# Designing a minibinder for RsfS

The target is ribosomal silencing factor RsfS from Bacteroidota.

Target sequence: MDKLIETIVSAIEDKKGKNIVSLDLSGFDGAICSHFVVCNADSTTQVCAIAAEIEEKVFEKLGEKVWRIEGQQNGVWVAMDYVDVVVHIFQTELRSFYKLEELWADAPLVKYEYEE

Starting binder: MSRRTARHIAEVIDGVEDPEDARIYVSQGLIALSRDYDDRMEVARVLNARRAAGASREEIVEALVPAIEELVEKSRRQ

All structures and binding outcomes here are computed predictions, not measurements.

## The binder's second helix and its neighbours

What happens to predicted affinity when I24M/Y25L is introduced?

Result: It rises, and this candidate becomes the parent sequence. Binder M24 reaches target W77 and Y98, where I24 has no steady contact. L25 only brushes the target, giving up the tyrosine's packing on target S96 and L103. Flexible methionine may suit the aromatic rings, though neither mutation is tested alone.

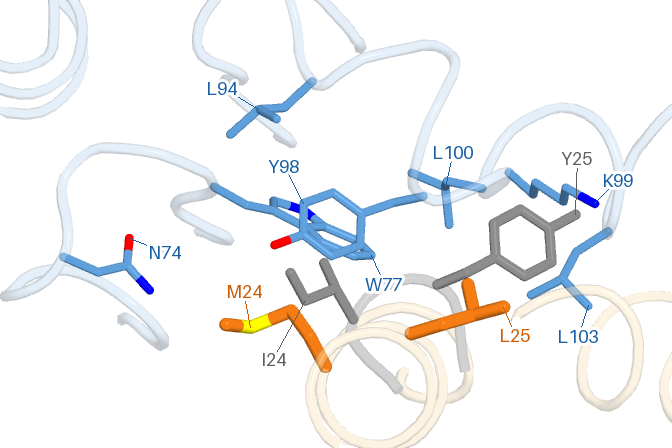
I24M/Y25L near target W77, Y98 and L103, with old side chains gray, new ones orange and target residues blue. Throughout, dashed lines are the polar contacts of just the one model drawn; the text goes by what most predictions agree on, which may be fewer bonds.

Is modelled binding impaired by V16L/D21V?

Result: Not at all; it is enhanced, and both mutations join the parent sequence. Binder position 16 still rests on target K99, and 21 on target F97 and Y98. Removing a charge beside those rings may help.

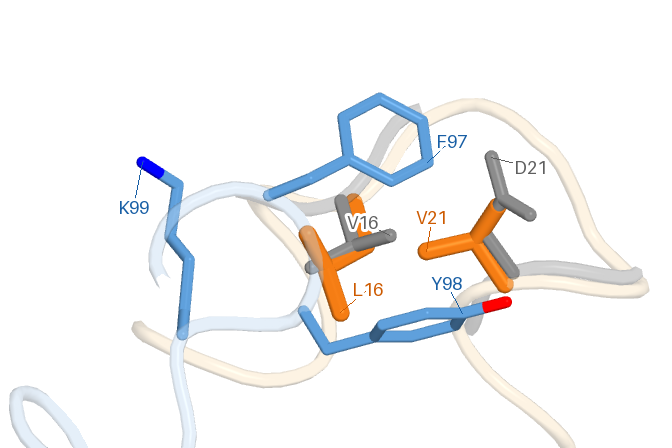
V16L/D21V beside target F97, Y98 and K99.

Suppose G29S/A32G goes in: what happens to predicted binding?

Result: It decreases sharply, so the parent sequence stays. Binder S29 hydrogen-bonds to target Y98, replacing glycine's backbone bond to target W104. Binder G32 keeps the backbone bond to target I32 but loses alanine's packing on target F36 and W104. Either lost link to W104 could matter.

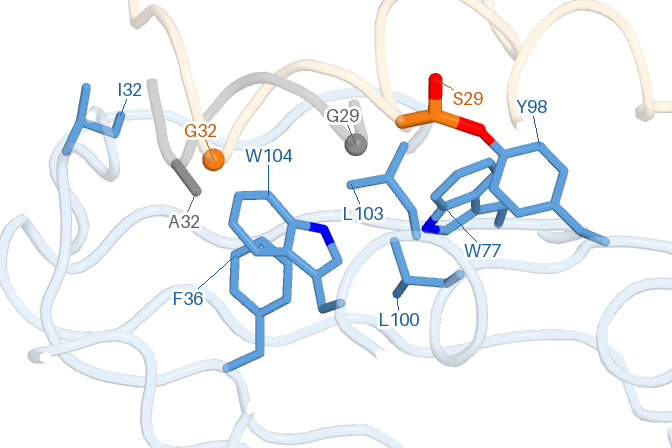
G29S/A32G among target I32, F36, Y98 and W104.

Up, down or flat: computed binding after I31N/R76Y?

Result: Far down, and the candidate is dropped. In the parent sequence, I31 lies against target V86 and R76 forms a salt bridge with target D29. The candidate cannot be placed reliably, so its contacts are unknown.

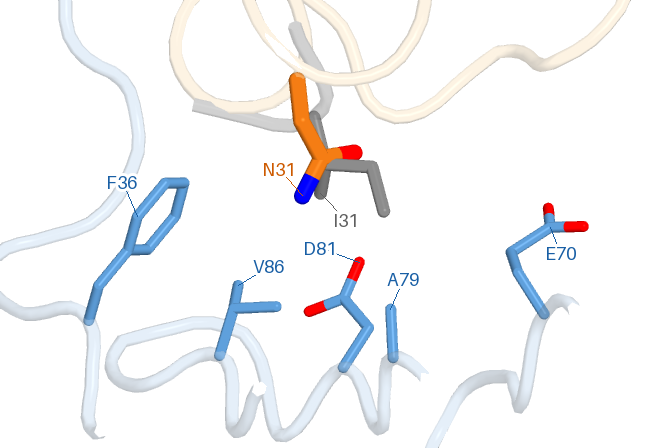
I31N laid onto the parent's pose, near target F36, A79 and V86.

Is M1D/Q28F predicted to bind more strongly or more weakly than the parent sequence?

Result: Much more weakly, and neither mutation is kept. Binder M1 makes a backbone hydrogen bond to target D29, while Q28 sits against target E70, W77 and A79. No dependable pose emerges for the candidate, though an aspartate near target D29 might be repelled.

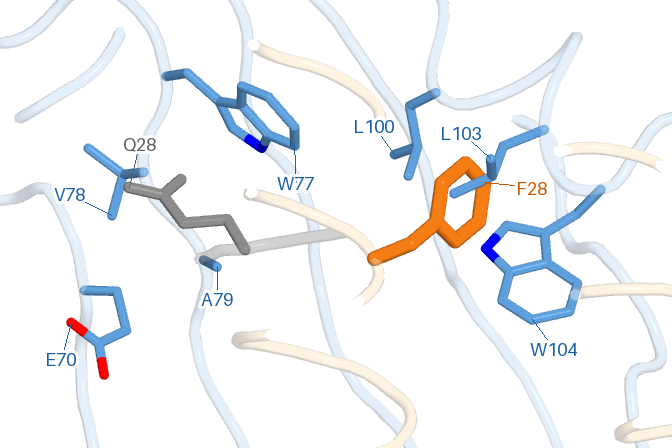
Q28F laid onto the parent's pose, near target E70, W77 and A79.

What happens to expected affinity with Q28F/A32P?

Result: It holds about steady, and the parent sequence is retained. Binder F28 keeps glutamine's packing partners but loses its hydrogen bond to the target W77 backbone. P32 preserves alanine's contacts and adds target L25 and C33. The mutations may each be neutral, or may offset one another.

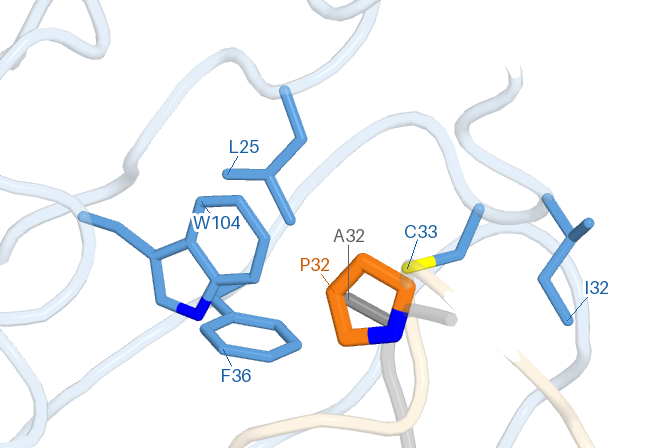
A32P among target L25, I32, C33, F36 and W104.

## Around target Y98 and W104

Does L16K/L33V impair predicted binding?

Result: Yes, severely, and the pair is discarded. Binder K16 trades packing on target K99 for a hydrogen bond to the target Y98 backbone. V33 only grazes target W104, which leucine packs against. Shorter reach at 33, or a positive charge near K99, could be responsible.

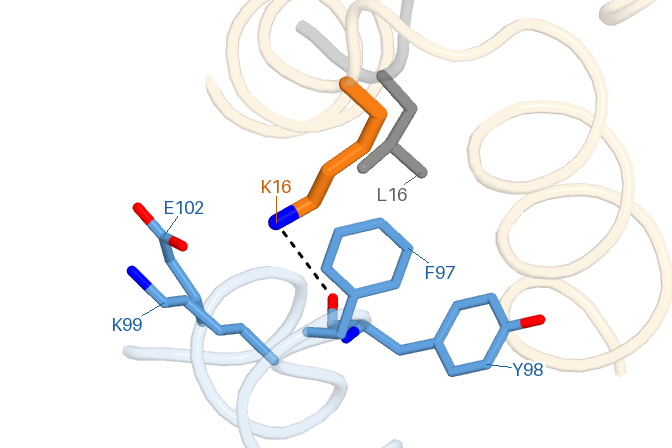
L16K beside target Y98, K99 and E102.

If I31Q/L33Y is introduced, what happens to modelled binding?

Result: It decreases greatly, leaving the parent sequence in place. The mutations replace binder side chains that meet target V86 and W104, and the new pose is uncertain. Polarity at 31 or bulk at 33 may fit these nonpolar partners poorly.

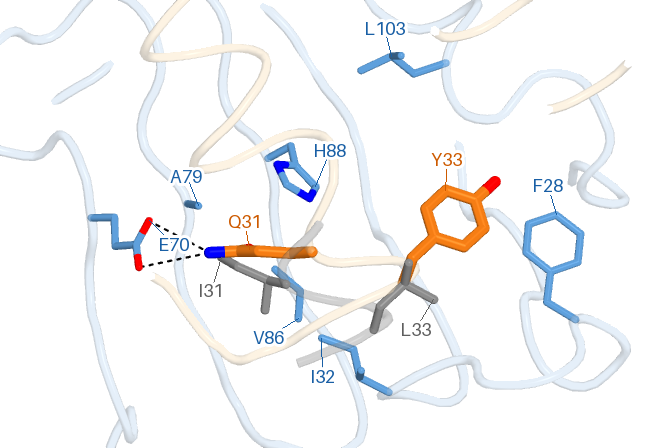
I31Q/L33Y with target F28, I32, V86 and L103.

Does predicted binding go up, go down or stay flat after V12I/S75R?

Result: Down by a large margin, so neither mutation stays. Binder position 12 moves from target K99, E102 and L103 to F97 and Y98, and binder I9 loses target L103 and W104. R75 gains a hydrogen bond to the target G30 backbone, apparently too little to offset a displaced first helix.

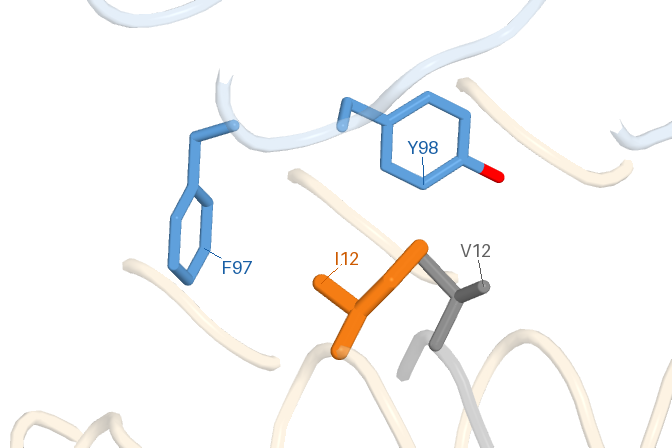
V12I near target F97 and Y98, with the old binder laid onto the new pose.

Is V21S/Q28G expected to be a stronger or weaker binder than the parent sequence?

Result: Stronger, and it becomes the new parent sequence. Binder S21 still meets target F97 and Y98, and L16 gains Y98. G28 gives up glutamine's packing and hydrogen bond, only skimming target F36, W77 and H88. The contacts do not readily explain the gain; smaller side chains may let the helix settle more comfortably.

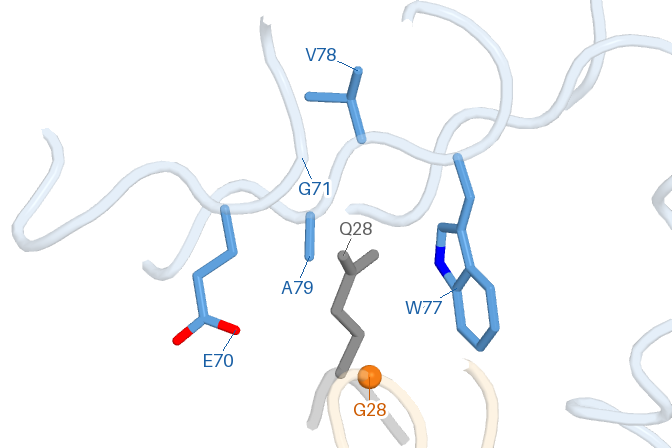
Q28G beside target E70, W77 and A79.

## The target's D29 loop and aromatic surfaces

What does M1E/R76A do to predicted affinity?

Result: Affinity falls steeply, and the candidate is set aside. The binder loses both M1's backbone hydrogen bond and R76's salt bridge to target D29, and neither replacement makes a lasting contact. This suggests that D29 is an important anchor.

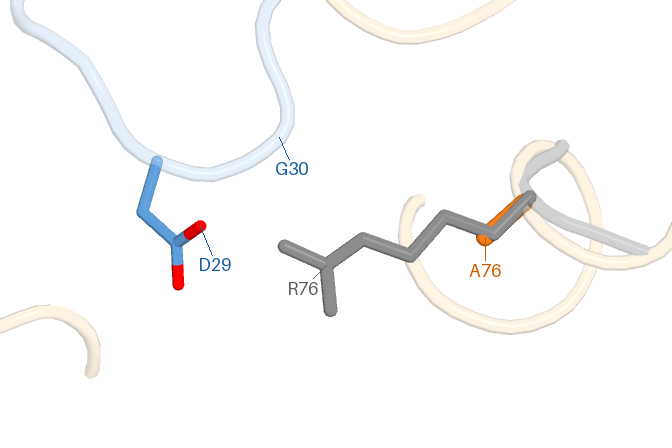
R76A near target D29 and G30.

Is computed binding impaired by M24I/L25F?

Result: Yes, heavily, so the parent sequence stands. Both new binder residues touch target W77, but position 24 loses target Y98 and position 25 loses target L103. Methionine and leucine seem to span this surface better than the branched and aromatic pair.

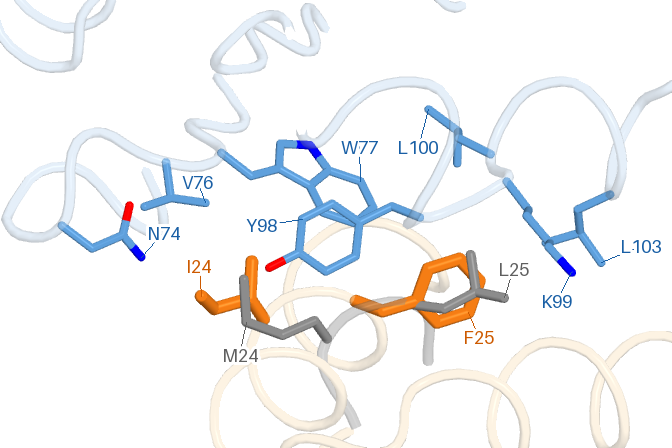
M24I/L25F among target W77, Y98 and L103.

Say L16V/L33E is introduced: what happens to predicted binding?

Result: It decreases sharply, and the mutations are dropped. Binder V16 keeps target K99 but loses Y98. E33 still lies against target W104, where a carboxylate is probably costly to shield from water. Binder M1, T5 and I9 also lose contacts.

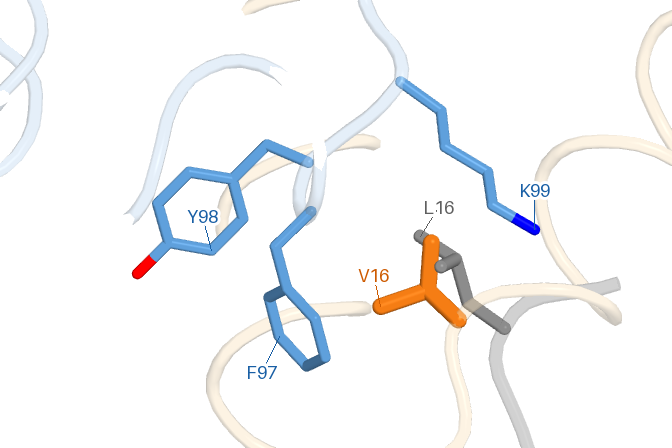
L16V beside target F97, Y98 and K99.

Up, down or flat: modelled binding after I9Y/L16M?

Result: Down, and the parent sequence is unchanged. Binder Y9 retains target L103 and W104, and M16 adds target F97 to leucine's partners. Elsewhere some contacts appear, while binder T5 loses target F28 and binder L25 loses target L103. The new side chains may disturb the surrounding fit.

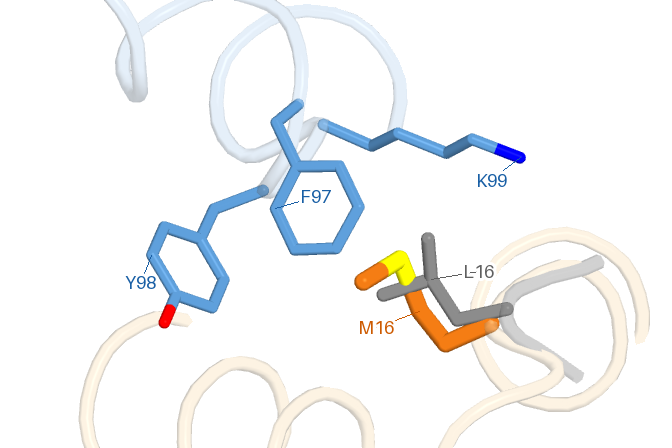
L16M beside target F97, Y98 and K99.

Is L16V/L33I a stronger or weaker predicted binder than the parent sequence?

Result: Far weaker, and it is not carried forward. Binder V16 again loses target Y98, while I33 keeps contact with target W104. No charge is added this time, which suggests that leucine's reach or shape matters at one or both positions.

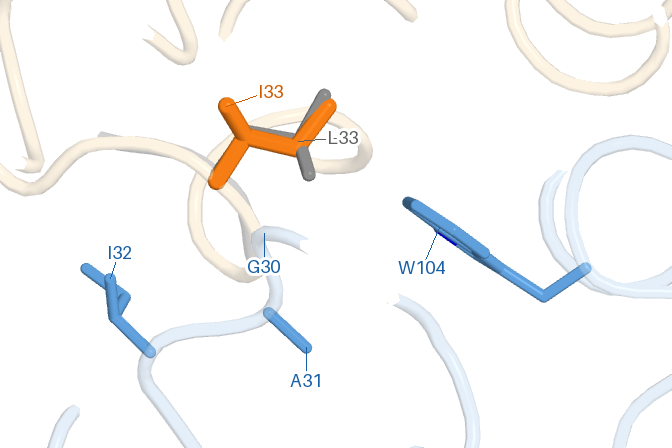
L33I near target G30, A31, I32 and W104.

What happens to computed affinity when M1L/R76H is introduced?

Result: It falls, and the parent sequence is kept. Binder L1 maintains backbone hydrogen bonding to target D29, but H76 rests on target G30 in place of arginine's salt bridge. Losing that charge pair is a plausible cause.

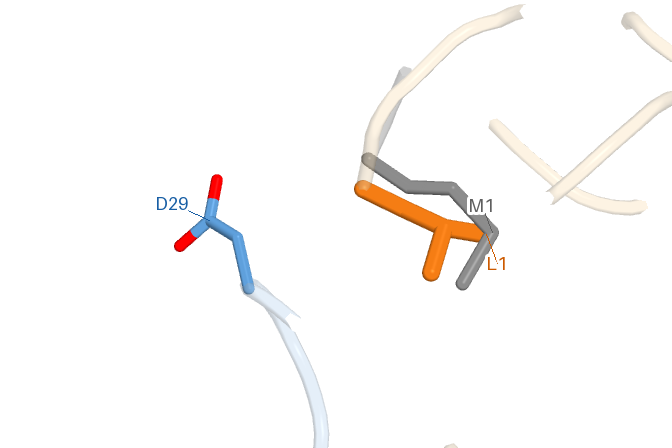
M1L beside target D29.

## The whole interface

The best design carries V16L/D21S/I24M/Y25L/Q28G. It is predicted to bind far better than the start, with a confidently modelled interface.

Final sequence: MSRRTARHIAEVIDGLEDPESARMLVSGGLIALSRDYDDRMEVARVLNARRAAGASREEIVEALVPAIEELVEKSRRQ

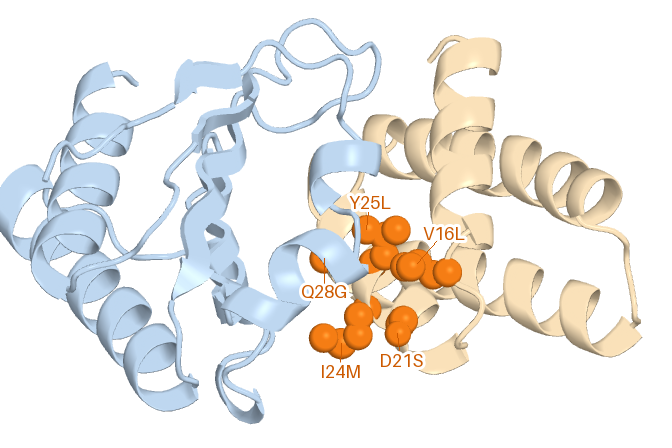
The final complex, with the target pale blue, the binder pale orange and side chains that differ from the start as orange spheres.

What does RsfS want from a binder? Mutations come in pairs throughout, so preferences at single positions are inferences.

The predictions favor nonpolar, nonaromatic side chains against the target's aromatic-rich surface: binder L16 on Y98 and K99, M24 on W77 and Y98, I9, V12 and L25 on L103, I31 on V86, and L33 on W104. They also favor an uncharged residue at binder position 21, with serine there and glycine at 28 the best combination tried.

Polar contacts complete the site. Binder G29 and A32 make backbone hydrogen bonds to target W104 and I32, and binder M1 and R76 hold target D29. Binder R35 and R40 form salt bridges with target D81 and E70, though neither is varied.

The predictions disfavor candidates that remove R76, put an acid at position 1, make 31 polar, or replace leucine at 16 or 33. Even conservative pairs such as G29S/A32G and L16V/L33I fare poorly, so shape appears to matter as well as chemical class.